# Editing a nanobody against a bacterial DUF4262 protein

The surface covered by this nanobody combined a helix bearing small and hydrophobic side chains, an acidic loop beside it, and a second loop carrying a tryptophan and an asparagine. It belonged to a bacterial DUF4262 domain-containing protein. All structures and binding outcomes here came from prediction, and none was measured.

Target sequence: METNERIVSRKIREDLRRYGWTVLSTVYHNVAFIHTLGLHWSYQHPDFEVLGLPEALGTALLNELAQRVKNGQRVRSGDLLEDVAEDVALWVTANPLDPEGTPLLNGRLRIIWPDNDGRYPWDADCEPCSRTQLLFPDSTMPNREELEAQALSQFALPT

Starting nanobody: EVQLVESGGGLVQAGGSLRLFCAASGFTTSRYWMAWLRQAPGKRREWVALILRRDTNTYADSVKDRFTISRDNAKNTVSLQMNSLKPEDTAIYFCARLRLPDPELWGQGTQVTVSS

Structure prediction before any mutation:
């Protein structure tokens, strides 16, 4: 009889071999937490994560983004992705809980999705379903101004 | 005016195949995430297959390798090829247009019945 750890390990190995990434999901405080694994190794790109979507939808979204990375697209903190679905713009931010506070190759990029009226978790009247991305009522994430500043800093800093 | 109409359901013996079609009017399916869902008697509606704008597909584990979702842009249709059908695939199948996080537009559904 095969354990859950062996089943998950085989899925990870097979997906990494076949695609270069896998998508994993868990539930934390009744919020779906979905993320990629392997984009860093396979394509030198941060992995993605999304919170608060049903597993099927979040998995499909992250597979689409991973496929774009495989095809050469680069996604960075502060990006606004407007071509994933009609009338939906997705903000991208570095994981705000990263202790070092910067987008790293081995850190994850969080996808922030709007409610049906185009409102984001930082908007006062965002629908509760979209606000689950905050994890807790007091959680914070970058707002629009901070995301725009992150995008601008990508071009301003020589290294 | 915006509609989804499912067709192609029916009665089929176990091991058989069916192809479902979802015709869209009032919008272009290639600009949206589209899905098939199903509901068996007494059970909750469950996701079966998803297709995104770039034809990235995902499937429920129970139908993986037996079902294929595809899109025909010329006909503005989404289809579901169902092979190796089992009695547990018996359900009403729905086509849906998605807007995160949920389906926003549904068809009326088409019945699929798989007999042994």
């Amino acid at each position: 009889m095969e354990t859950n750890e062996r089943i998950v390990s085989r899925k990870i190995r097979e997906d990494l071999r076949r695609y270069g990434w896998t998508v994993l999901s868990t539930v934390y405080h009744n919020v779906a937490f979905i993320h990629t694994l392997g984009l860093h190794w396979s394509y030198q790109h941060p992995d993605f994560e999304v919170l608060g979507l049903p597993e099927a939808l979040g998995t499909a979204l992250l597979n689409e983004l991973a496929q774009r990375v495989k095809n050469g697209q680069r996604v960075r903190s502060g990006d606004l992705l407007e071509d994933v679905a009609e009338d939906v713009a997705l903000w991208v931010t570095a994981n705000p809980l990263d202790p070092e506070g910067t987008p790293l190759l081995n850190g994850r990029l969080r996808i922030i999705w709007p409610d049906n009226d185009g409102r984001y978790p930082w908007d006062a009247d965002c629908e509760p379903c979209s606000r689950t991305q905050l994890l807790f009522p007091d959680s914070t994430m970058p707002n629009r101004e901070e995301l725009e500043a992150q995008a601008l800093s990508q071009f301003a800093l020589p290294t | 005016e915006v509609q989804l109409v499912e067709s192609g359901g029916g009665l089929v013996q176990a091991g058989g195949s069916l192809r479902l079609f979802c015709a869209a009017s009032g919008f272009t399916t290639s600009r949206y995430w589209m899905a098939w869902l199903r509901q068996a008697p007494g059970k909750r509606r469950e996701w079966v297959a998803l297709i995104l704008r770039r034809d990235t597909n995902t499937y429920a584990d129970s139908v993986k390798d037996r079902f294929t979702i595809s899109r025909d842009n010329a006909k503005n249709t989404v289809s579901l090829q169902m092979n190796s059908l089992k009695p547990e695939d018996t359900a009403i199948y729905f086509c849906a247009r998605l807007r995160l996080p949920d389906p926003e537009l549904w068809g009326q559904g088409t019945q699929v019945t798989v007999s042994s």

Numbering runs sequentially along each chain, without an antibody numbering scheme. Each variant was built on the best design so far and compared with it.

## Tyrosine in place of Leu98

The bottom line on tyrosine in place of Leu98 was poorer predicted binding. This CDR3 leucine had rested against the target's Leu57. The variant yielded no reliable model of the complex, so crowding by the larger ring was only a possible explanation.

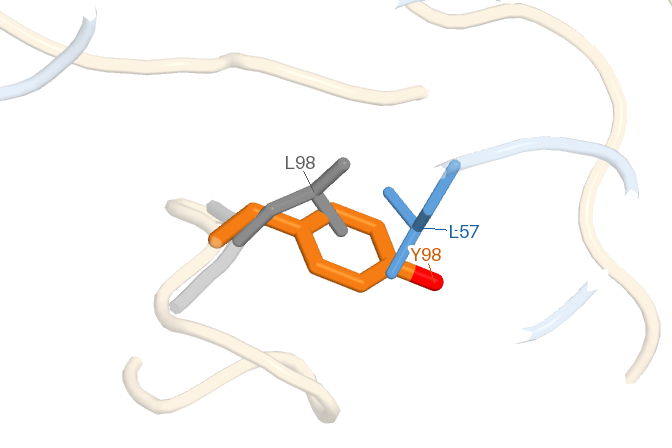
Tyrosine in place of Leu98 near target Leu57, with the old side chain gray, the new one orange and target residues blue. Throughout, dashed lines are the polar contacts of just the one model drawn; some don't hold up in repeat predictions, and the text doesn't count them.

## Lysine in place of Arg31, isoleucine in place of Thr58

With lysine in place of Arg31 and isoleucine in place of Thr58, modelled binding deteriorated. In CDR1, Arg31 had formed a salt bridge and a backbone hydrogen bond with target Glu86, while Thr58 in CDR2 had touched target Ala60. No dependable complex emerged, and neither edit could be blamed separately.

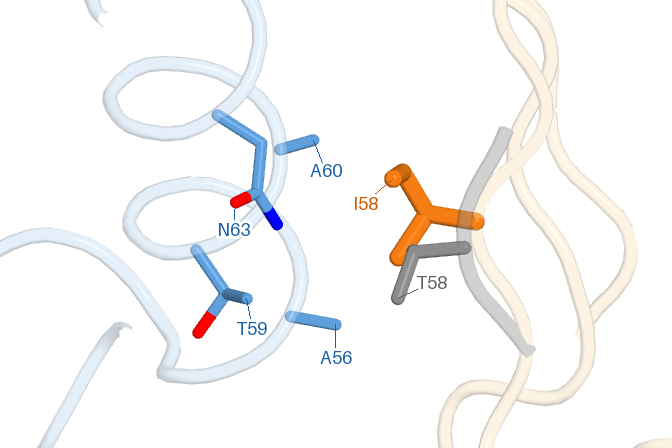
Isoleucine in place of Thr58, with target Ala56, Thr59, Ala60 and Asn63.

## Asparagine in place of Trp33, glycine in place of Leu100

By the model's reckoning, asparagine in place of Trp33 together with glycine in place of Leu100 made a weaker binder. Trp33 in CDR1 had covered target Leu61, Val84 and Ala85 and hydrogen-bonded to the Val84 backbone. Leu100 in CDR3 had met target Leu53 and Leu57. Both edits removed hydrophobic bulk, perhaps explaining why the binder could not be placed with confidence.

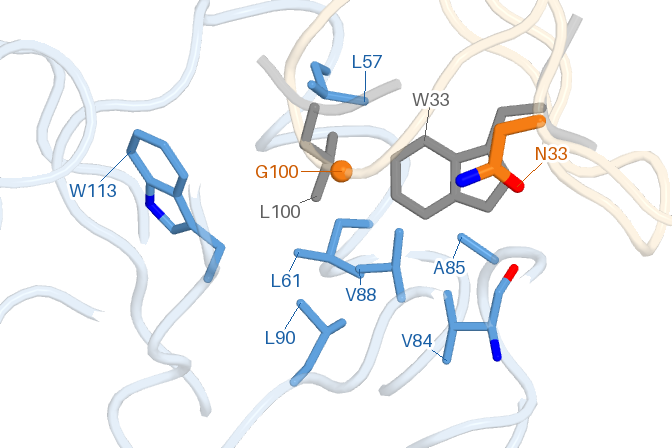
Asparagine in place of Trp33 and glycine in place of Leu100, with target Leu57, Leu61, Val84 and Trp113.

## Histidine in place of Asp102

Applied to the starting design, histidine in place of Asp102 favored binding in the prediction. The CDR3 aspartate had only grazed target Leu57. Histidine also brushed target Asn116, Glu127 and Cys129, and the binder's Leu100 gained contact with target Trp113. Shedding a negative charge near an acidic surface may have helped. This edit was carried forward.

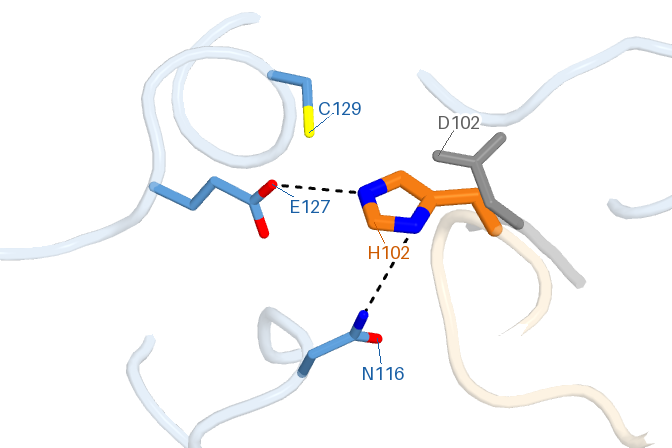
Histidine in place of Asp102, with target Asn116, Glu127 and Cys129.

## Threonine in place of Arg99

The variant with threonine in place of Arg99 was expected to bind much less tightly. The CDR3 arginine had lain against target Asn116 and hydrogen-bonded to its backbone. No trustworthy arrangement was found for threonine, which was probably too short to do the same and lacked a positive charge to suit the nearby acidic residues.

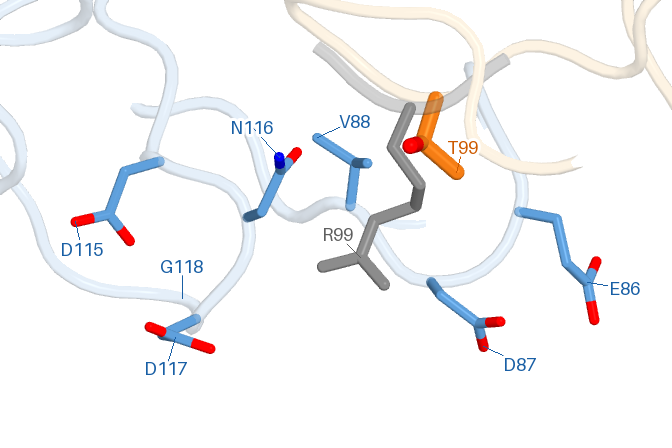
Threonine in place of Arg99, with target Glu86, Asp87, Asp115 and Asn116.

## Histidine in place of Arg54

Predicted affinity with histidine in place of Arg54 stayed about the same. The CDR2 arginine had formed a salt bridge with target Glu64 but also sat near the like charge of target Arg68. Histidine merely skimmed Glu64, and the binder's Thr56 lost contact with target Asn63. Lost attraction and relieved repulsion may have roughly cancelled. The edit was not kept.

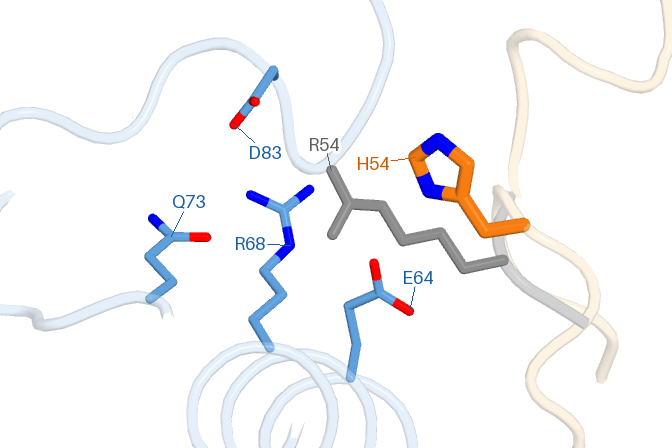
Histidine in place of Arg54, with target Glu64 and Arg68.

## Arginine in place of Pro101

For arginine in place of Pro101, the verdict was far poorer predicted binding. This CDR3 proline had nestled against target Trp113 and Cys129. The variant gave no credible complex. A long, charged side chain may have been a poor substitute for a compact ring that also restrained the loop.

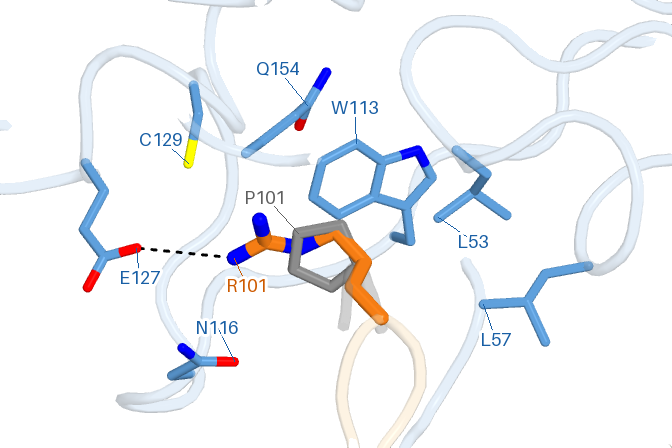
Arginine in place of Pro101, with target Trp113, Glu127 and Cys129.

## Tyrosine in place of Trp33

With tyrosine in place of Trp33, computed binding deteriorated sharply, and the complex could not be modelled reliably. Tyrosine remained aromatic, but it probably could not match the way the indole covered target Leu61, Val84 and Ala85 while hydrogen-bonding to the Val84 backbone.

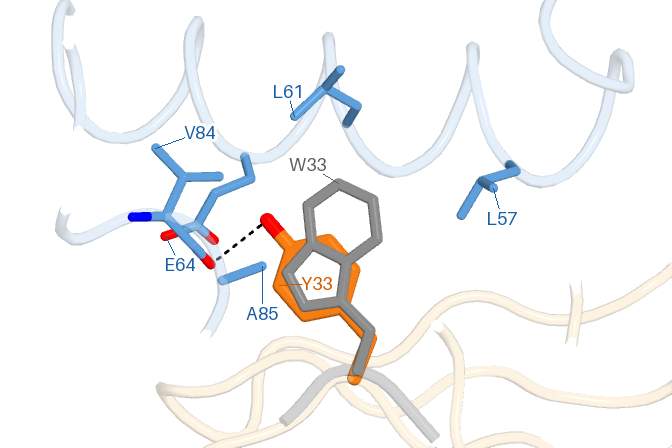
Tyrosine in place of Trp33, with target Leu61, Val84 and Ala85.

## Isoleucine in place of Pro101

The model judged the variant with isoleucine in place of Pro101 a much weaker binder. It found no convincing placement, although isoleucine offered a nonpolar surface for target Trp113 and Cys129. Arginine's charge therefore seemed an incomplete explanation for the earlier loss, and proline's shape or stiffness looked more important.

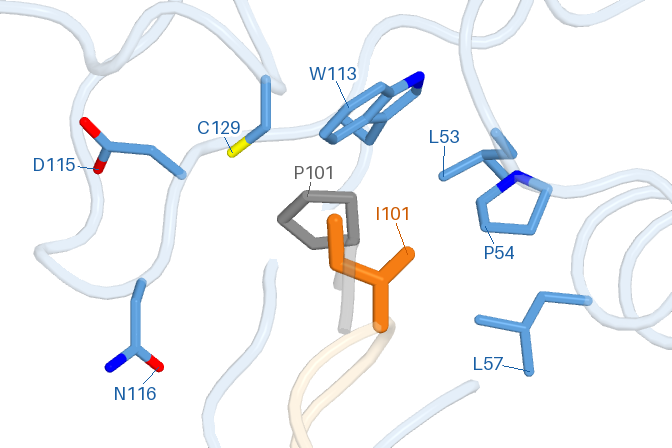
Isoleucine in place of Pro101, with target Leu53, Trp113 and Cys129.

## Glycine in place of Leu100

Applied alone, glycine in place of Leu100 strongly disfavored binding in the prediction. The leucine had been touching target Leu53 and Trp113, and without it no dependable complex appeared. Glycine presumably left that hydrophobic patch uncovered and may also have loosened CDR3.

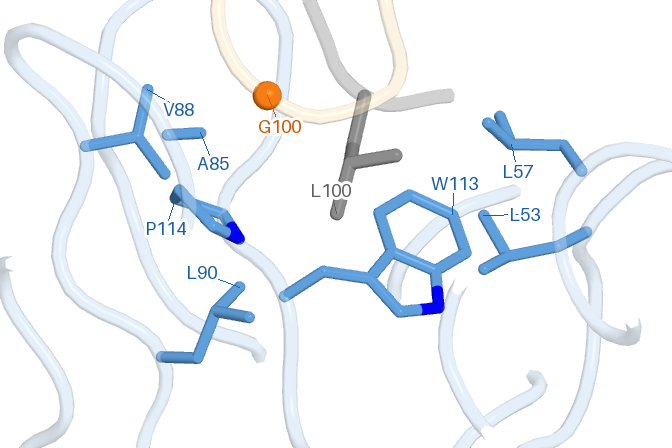
Glycine in place of Leu100, with target Leu53, Leu57 and Trp113.

## Alanine in place of Arg31, serine in place of Thr56

The variant with alanine in place of Arg31 and serine in place of Thr56 was expected to bind less tightly. Ala31 barely reached target Glu86, losing the backbone hydrogen bond. In CDR2, Thr56 had touched target Asn63 and hydrogen-bonded to Glu64, whereas serine only grazed Glu64.

The binder's framework Trp47 gained contact with target Pro54, but its Leu100 lost Leu53 and Trp113. The loss thus seemed spread across the interface, with neither edit isolated.

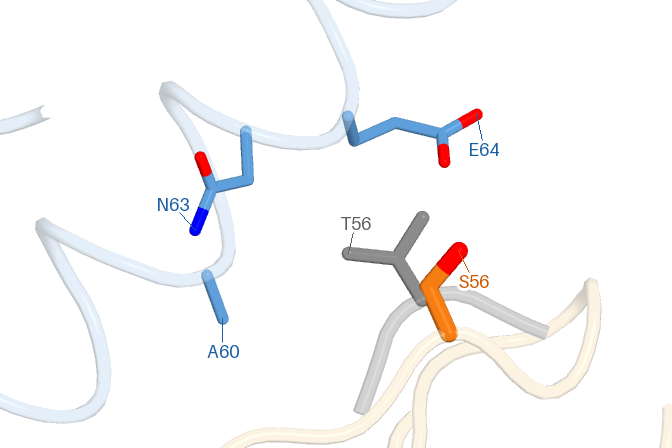
Serine in place of Thr56, with target Ala60, Asn63 and Glu64.

## Lysine in place of Arg99

Predicted affinity with lysine in place of Arg99 went up. Lysine preserved the contact and hydrogen bond with target Asn116 and also touched target Asp87. The backbones of binder Leu100 and His102 gained hydrogen bonds to Asn116. Unlike threonine, lysine retained reach and charge, and its slimmer tip may have let the loop settle better. This edit was carried forward.

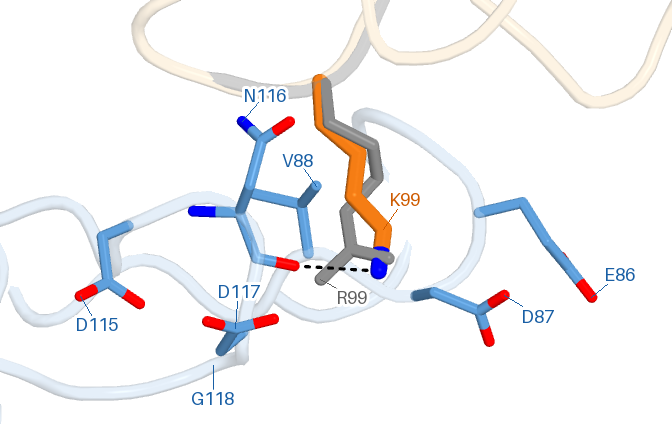
Lysine in place of Arg99, with target Asp87, Asp115 and Asn116.

## Threonine in place of Pro101

The upshot of threonine in place of Pro101 was far poorer predicted binding. Again no reliable complex replaced the one with proline against target Trp113 and Cys129. Charged, hydrophobic and small polar replacements had all fared badly, suggesting that the ring held CDR3 in a useful shape.

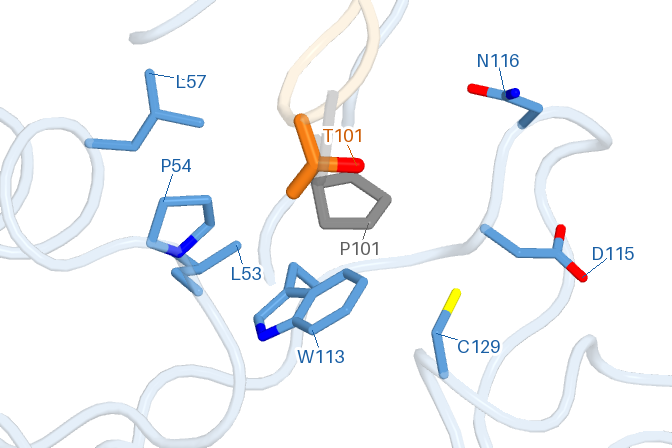
Threonine in place of Pro101, with target Trp113, Asn116 and Cys129.

## Alanine in place of Arg54, phenylalanine in place of Thr56

With alanine in place of Arg54 and phenylalanine in place of Thr56, modelled binding improved. Ala54 gave up the salt bridge to target Glu64 but escaped Arg68, touched Glu64 and Gln67, and hydrogen-bonded to Glu64 through its backbone. Phe56 traded threonine's hydrogen bond to Glu64 for packing against target Tyr19, Trp21, Asn63 and Gln67.

The binder's Arg53 gained a backbone hydrogen bond to Glu64, while its Leu50 and Thr58 reached target Ala60 and Thr59, respectively. New aromatic packing and a better-seated CDR2 plausibly contributed, but neither edit was tested alone. Both were carried forward.

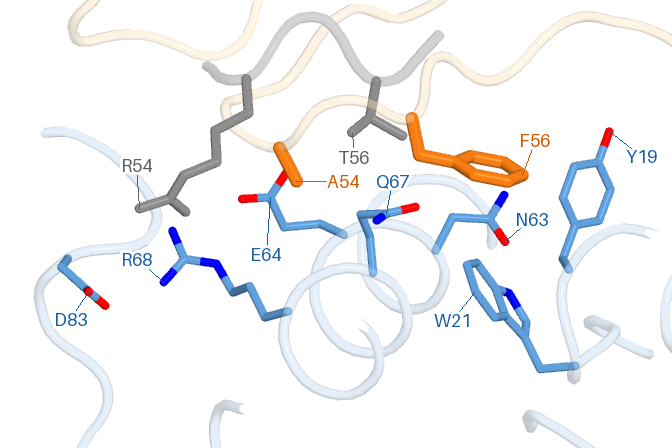
Alanine in place of Arg54 and phenylalanine in place of Thr56, with target Tyr19, Trp21, Glu64 and Gln67.

## Phenylalanine in place of Trp33

By the model's estimate, phenylalanine in place of Trp33 made a weaker binder. It still covered target Leu61, Val84 and Ala85 but lost Leu57 and the hydrogen bond to the Val84 backbone. Elsewhere, binder Trp47 lost Leu57, Arg53 lost its hydrogen bond to Glu64, and Ala54 stopped packing against Glu64. Considered alongside tyrosine, this suggested that both the indole's breadth and its NH donor mattered.

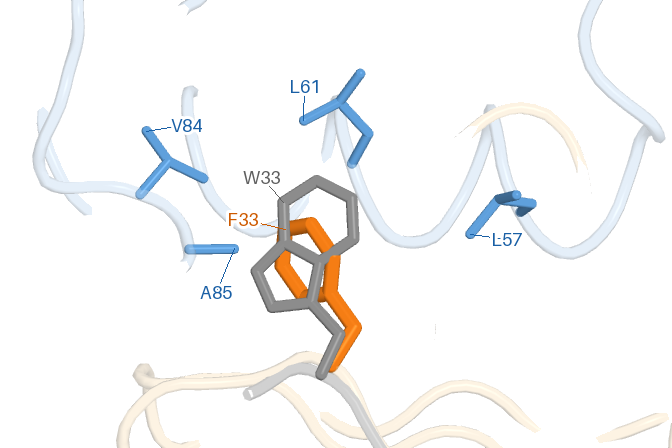
Phenylalanine in place of Trp33, with target Leu57, Leu61, Val84 and Ala85.

## The resulting design

The best design overall carried alanine in place of Arg54, phenylalanine in place of Thr56, lysine in place of Arg99 and histidine in place of Asp102. It was predicted to bind far better than the starting nanobody, with a confidently modelled interface.

Final nanobody: EVQLVESGGGLVQAGGSLRLFCAASGFTTSRYWMAWLRQAPGKRREWVALILRADFNTYADSVKDRFTISRDNAKNTVSLQMNSLKPEDTAIYFCARLKLPHPELWGQGTQVTVSS

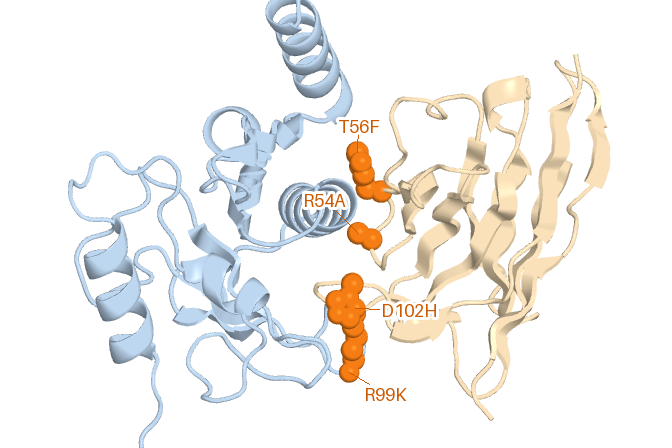
The whole final complex, with the target pale blue, the binder pale orange and side chains that differ from the start as orange spheres.

## What this target wants from a binder

The predictions favored hydrophobic cover for the target helix, supplied by binder Trp33, Trp47, Leu50, Leu52 and Leu100, although the middle three were never varied. In CDR3 they favored a long, positive side chain at 99, preferably lysine, beside target Asn116, followed by leucine and proline against Trp113. Histidine was preferred to aspartate at 102.

In CDR2 they favored a small residue at 54 paired with an aromatic ring at 56 facing target Tyr19 and Trp21. Arg31 appeared worth keeping opposite target Glu86, though it was only edited in pairs. The predictions argued against replacing Trp33 or Pro101, stripping the side chain from Leu100, shortening position 99 to threonine, or enlarging Leu98 to tyrosine.